A tryptophan on a helix, with a lysine one turn away, marked the binding site on this target, a SiaC family regulatory phosphoprotein domain-containing protein from Salinivirgaceae.

Target sequence: MQTLHIDGTKVSPEVELNPKEGIFYFRGTSMSEDAVGFYMPIIDWLKAYAEKPNPKTHVTFHLTYFNTASSKLLWEIMILLQEIYKGGHDVKIDWVFQDEDEDMEEAGEIYAERMDIPVNLIINED

Starting binder, a 65-residue minibinder: MEVRISEEEFDELDDIMFNADAEEALIAFSSFYYEYFGDDDLDFDQLFRLFYEDDGDFYLRIRRP

The structures were computed, and every gain or loss in binding is a prediction rather than a measurement.

The binder's first two helices lay around the target's K72, with binder F18 against that tryptophan, W75. A binder loop and strand followed target residues Y65 to T68 through backbone hydrogen bonds. Salt bridges joined binder D14, R61 and R63 to target R114, D103 and D101, respectively. Each round mutated the best design so far, the baseline.

## Round 1: F18P

The binder's F18, in helix 1, rested on the target's W75, I110 and R114. With proline there, computed binding fell sharply, and no reliable pose emerged. Proline lacks a backbone amide hydrogen and probably distorted the helix.

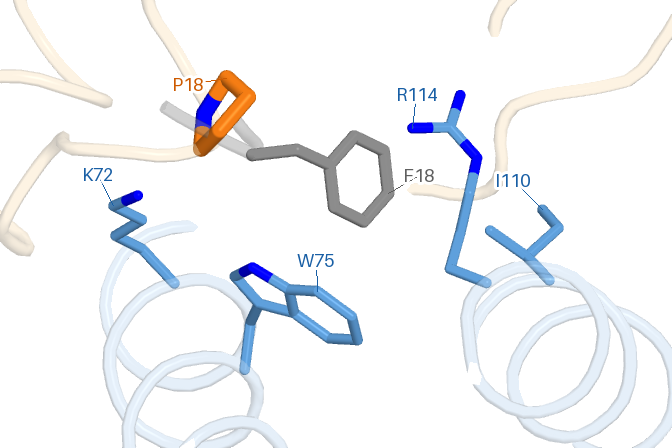
F18P laid onto the baseline pose, with the old side chain gray, the new one orange and target K72, W75, I110 and R114 blue. Here and below, any dashes link polar atoms that lie close in one sampled model; the description keeps to bonds found in a majority of the models.

## Round 2: D21Y, F44L, F48L and F51I

Binder loop residues D21 and F44 grazed target K72 and leaned on T68, respectively. In strand 2, F48 contacted target Y65, F66, D103 and A107, while F51 brushed I110. The combination was predicted to bind far worse. Without a dependable pose, no single mutation could be blamed.

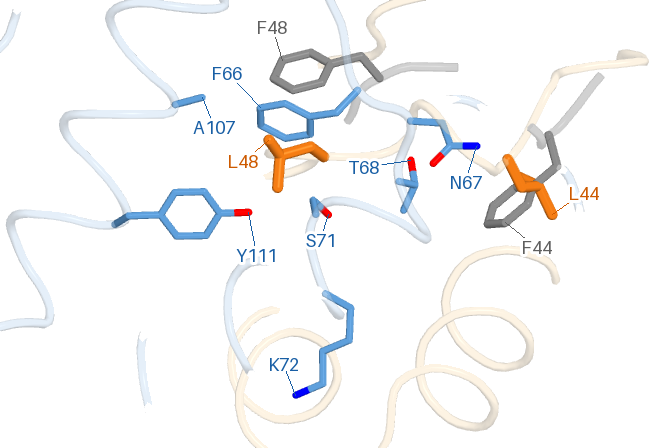
F48L and F44L laid onto the baseline pose, near target F66, N67, T68 and A107.

## Round 3: A25Q

The binder's A25, in helix 2, sat against the target's K72. Glutamine was predicted to destabilize the complex severely, leaving the binder's placement uncertain. The space beside the lysine may have held little more than a methyl group.

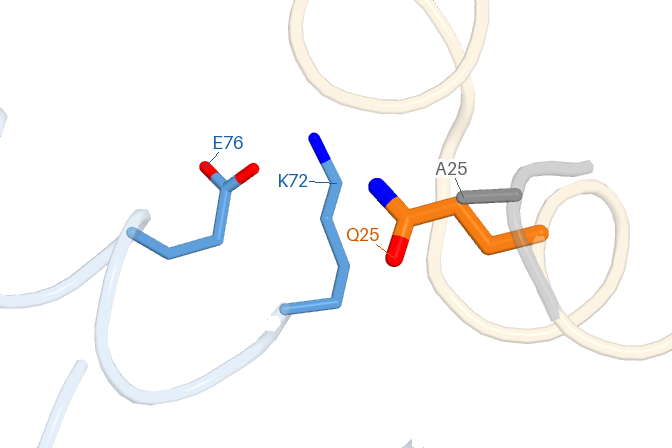
A25Q laid onto the baseline pose, beside target K72 and E76.

## Round 4: L26V

Next along helix 2, L26 covered the target's A69. Shortening it to valine left computed binding about level. Valine still reached A69, and binder Q46 picked up target M31, so a smaller hydrophobic group apparently sufficed.

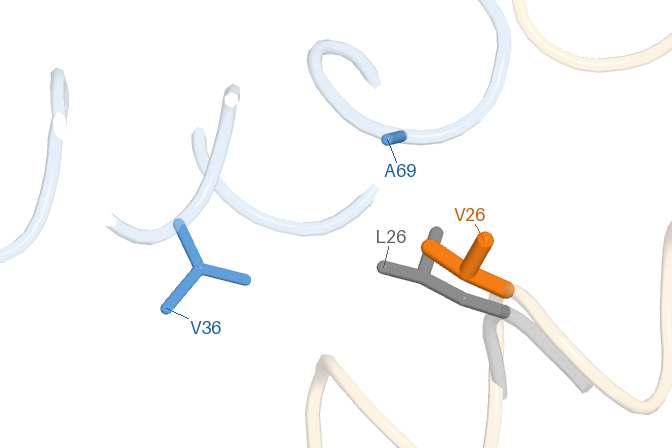
L26V with target V36 and A69.

## Round 5: F18Y

Tyrosine added a hydroxyl to the binder ring that lay on target W75, I110 and R114. The modelled interface deteriorated badly, and the pose could not be trusted. Perhaps the longer, rigid side chain had no room for its polar tip.

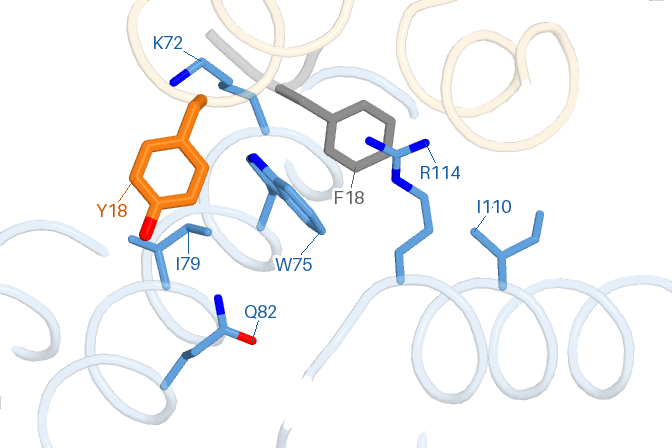
F18Y with target residues including W75, I79, I110 and R114.

## Round 6: F18E

The same phenylalanine, with its contacts to target W75, I110 and R114, became glutamate. Predicted binding hardly moved. E18 kept only W75, but binder M17 also reached W75, L26 met target T68, and Q46 hydrogen-bonded to target N67. The ring was evidently dispensable, possibly because a flexible, helix-compatible replacement let other contacts compensate.

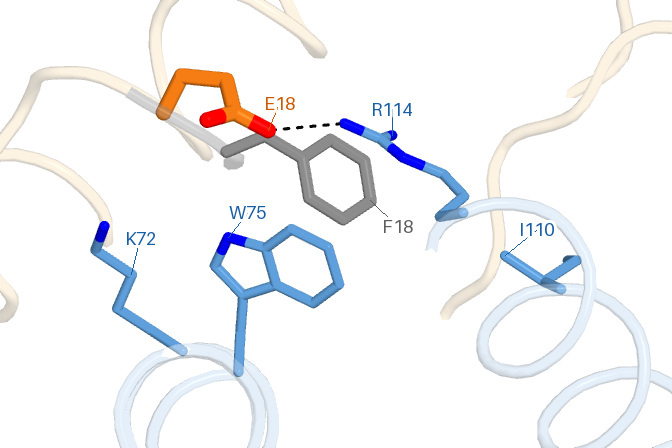
F18E with target K72, W75, I110 and R114.

## Round 7: F44R

Binder loop residue F44, which leaned on the target's T68, became arginine. The variant was predicted to bind about as well as the baseline. R44 made no lasting contact with the target, suggesting that the original packing contributed little.

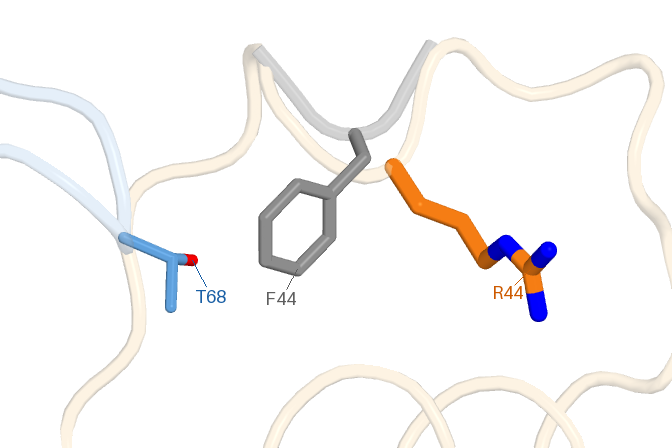
F44R near target T68.

## Round 8: A20S, A22E, F44M and L47V

The binder's A20 hydrogen-bonded through its backbone to target K72, and A22 nestled against K72 and L73. F44 touched target T68, which L47 held by backbone hydrogen bonds. Computed binding dropped steeply, with no convincing pose. Glutamate may have crowded the space at position 22, but that mutation was never isolated.

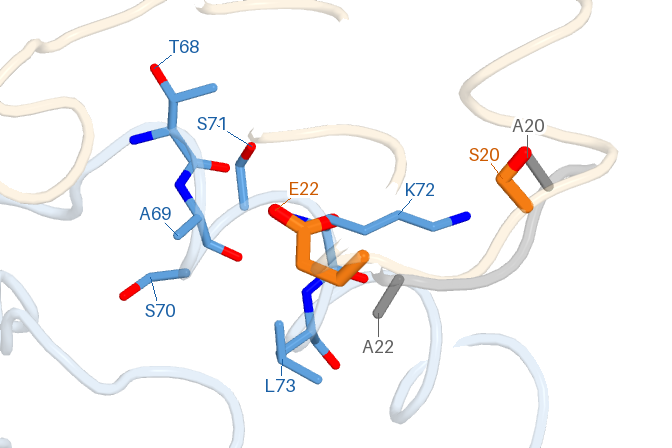
A22E and A20S laid onto the baseline pose, near target A69, K72 and L73.

## Round 9: F29L

In helix 2, the binder's F29 pressed on the target's T68. Leucine was predicted to stabilize the complex, and this design became the baseline. L29 only skimmed T68, while binder R49 gained a hydrogen bond to it. Removing the ring may have let the strand settle closer.

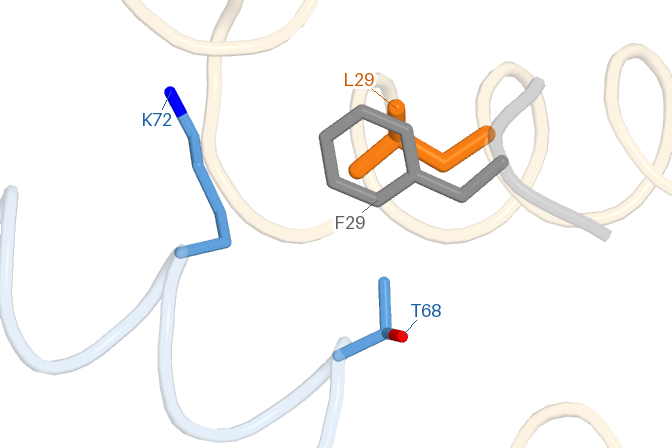
F29L with target T68 and K72.

## Round 10: R49L

Leucine replaced R49, the strand 2 residue that had just acquired a hydrogen bond to target T68. Computed binding rose substantially, and the mutation was kept. L49 bonded to T68 through its backbone, binder F48 gained target N67 and S71, and F18 gained packing on I110. Some contacts were lost, including binder R61's salt bridge to target E106. An uncharged side chain probably seated the strand more comfortably.

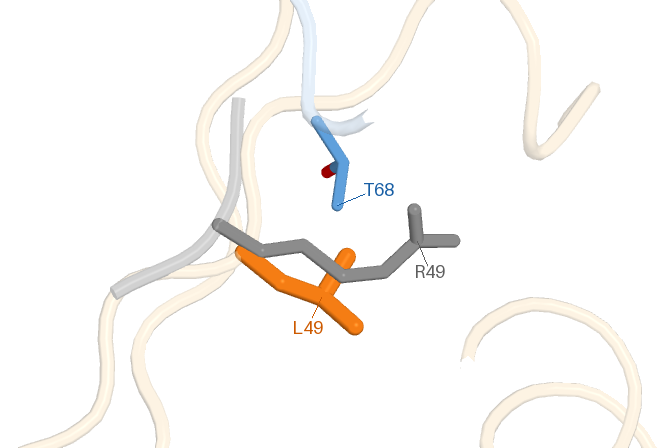
R49L beside target T68.

## Round 11: P65A

The binder's terminal P65 lay against the target's M31 and Y65. With alanine, the design was predicted to bind worse. A65 kept both partners and added a backbone hydrogen bond to Y65, although binder L50 lost target D103. Proline's rigidity may have mattered more than the extra bond.

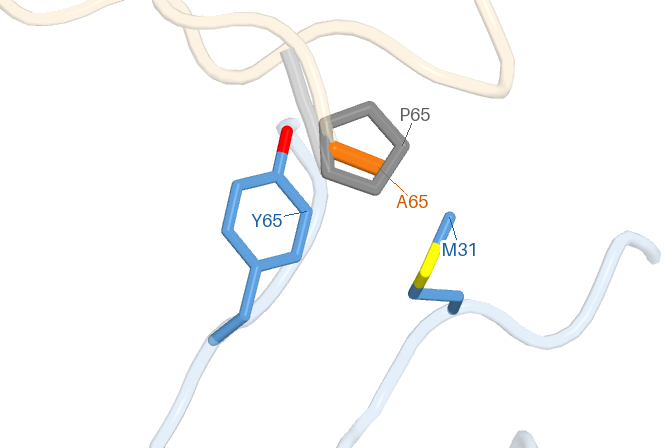
P65A with target M31 and Y65.

## Round 12: F44Y

The binder's F44, still on target T68, became tyrosine. The modelled interface deteriorated. Y44 scarcely reached T68, and binder Y33 moved onto it. Meanwhile L49 lost its backbone bond to T68, and F48 lost target N67 and S71. Since arginine had been tolerated earlier, the likelier cause was a shifted strand, not the loss of position 44's own contact.

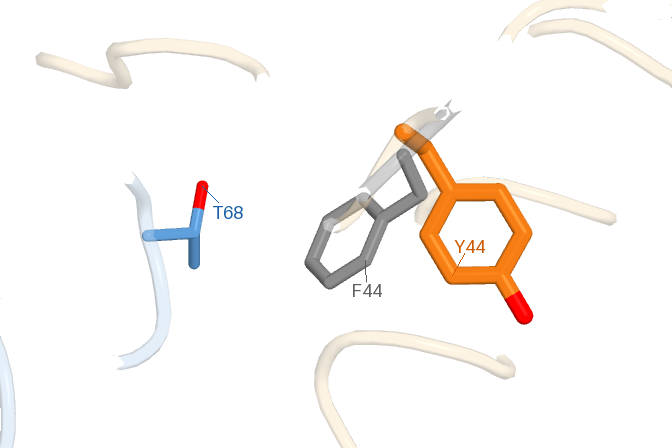
F44Y near target T68.

## Round 13: D43V

Binder loop residue D43 had no regular partner on the target. Swapping it for valine made no real difference to computed binding. V43 also stayed clear of the target, and the baseline stood.

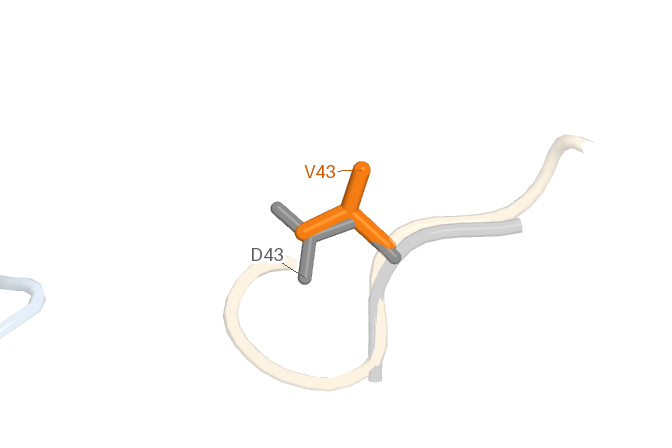
D43V, with no target residue close enough to draw.

## Round 14: L47W

The binder's L47, in the loop before strand 2, held target T68 through backbone hydrogen bonds. Tryptophan was predicted to destabilize the complex. Those bonds survived and a few new contacts appeared, but binder F48 lost target N67 and S71, and F18 lost I110. The bulky ring may have nudged its neighbours out of place.

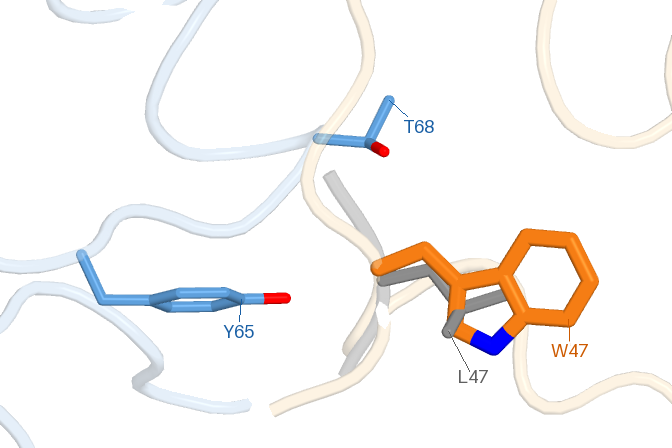
L47W with target Y65 and T68.

## Round 15: E2L, M17F, L26I and F48L

The binder's E2, in strand 1, made no sustained target contact. M17 packed on and backbone-bonded to target K72, and L26 touched A69 and K72. F48 backbone-bonded to Y65 and spread across Y65, F66, N67, S71, M104 and A107. Together the mutations were predicted to bind better, and all were carried forward.

F17 kept the backbone bond and spanned target S71, K72, W75 and Y111, while binder F18 gave up I110 and Y111. I26 retained A69, L48 retained Y65 and F66, and L2 stayed away from the target. The new ring beside W75 was a plausible source of the gain, though it was never tested alone.

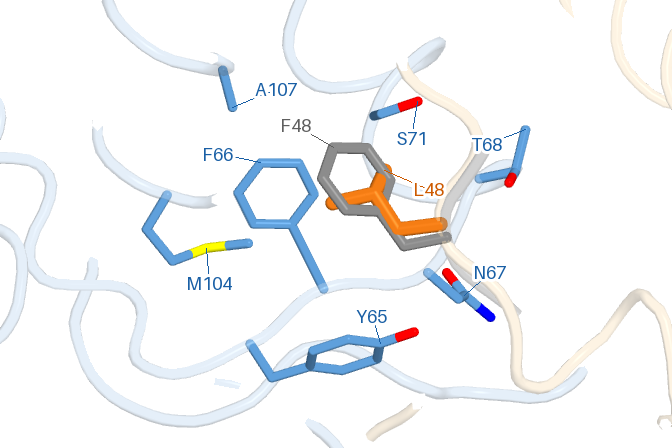
F48L with target residues including Y65, F66, N67, S71, M104 and A107.

## Round 16: Q46Y, L47M, L48M and P65A

The binder's Q46 and L48 backbone-bonded to target Y65, and L47 to T68. Q46 also touched target M31, L48 touched Y65 and F66, and P65 touched M31 and Y65. Computed binding went down. These contacts all persisted, M48 added target D103 and M104, and A65 bonded to Y65, so the contacts did not explain the decline. P65A, unfavorable alone, may have contributed.

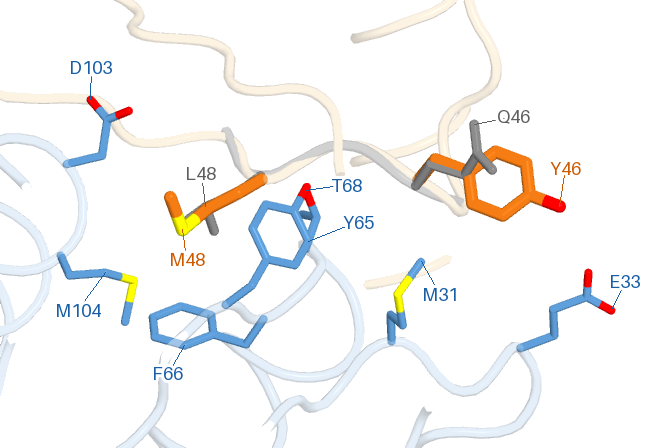
L48M and Q46Y with target residues including M31, Y65, F66, D103 and M104.

## Round 17: D43V

Valine was tried on the updated baseline at D43, which still lacked a target partner. The modelled interface was essentially unchanged. V43 again found nothing to hold, consistent with a position outside the interface.

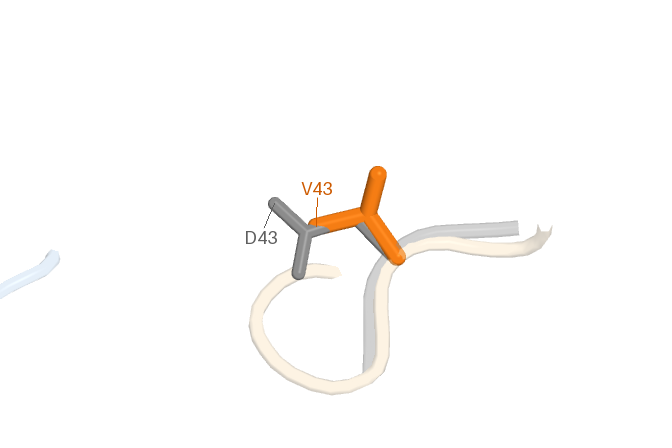
D43V, with no target residue within drawing range.

## What the predictions favor

The best design came from round 15 and carried E2L, M17F, L26I, F29L, F48L and R49L. It was predicted to bind far better than the start, with a confidently modelled interface.

Final sequence: MLVRISEEEFDELDDIFFNADAEEAIIALSSFYYEYFGDDDLDFDQLLLLFYEDDGDFYLRIRRP

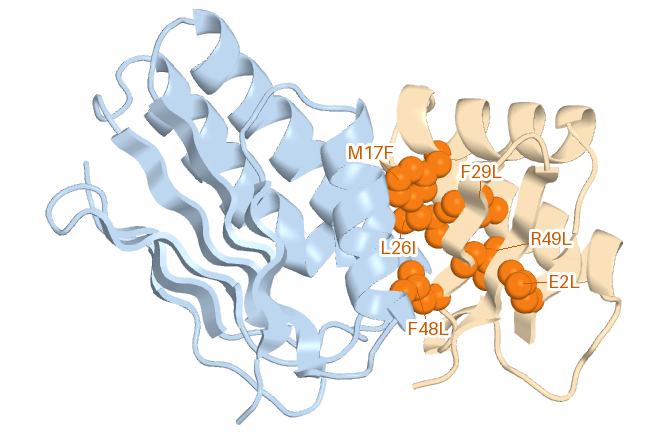
The final complex, with the target pale blue, the binder pale orange and side chains that differ from the start as orange spheres.

The predictions favor a binder whose backbone, from positions 45 to 49, hydrogen-bonds to the target's Y65, N67 and T68. Leucines suited 47 to 49, and the clearest single gains came from leucine replacing arginine at 49 and phenylalanine at 29, both near T68.

Around target K72 and W75, the best model used phenylalanines at binder 17 and 18, although glutamate was tolerated at 18. Alanines at 20, 22 and 25 fitted close to K72, and an aliphatic residue at 26 covered A69. At the edges, binder D14, R61 and R63 supplied complementary charges, untested by mutation, and P65 rested on target M31 and Y65.

The predictions argue against proline or tyrosine at 18, glutamine at 25, tyrosine at 44, tryptophan at 47 and alanine at 65. Extra contacts alone did not improve computed binding, and moderate side chains that left the backbone bonds to T68 undisturbed appeared to suit this target best.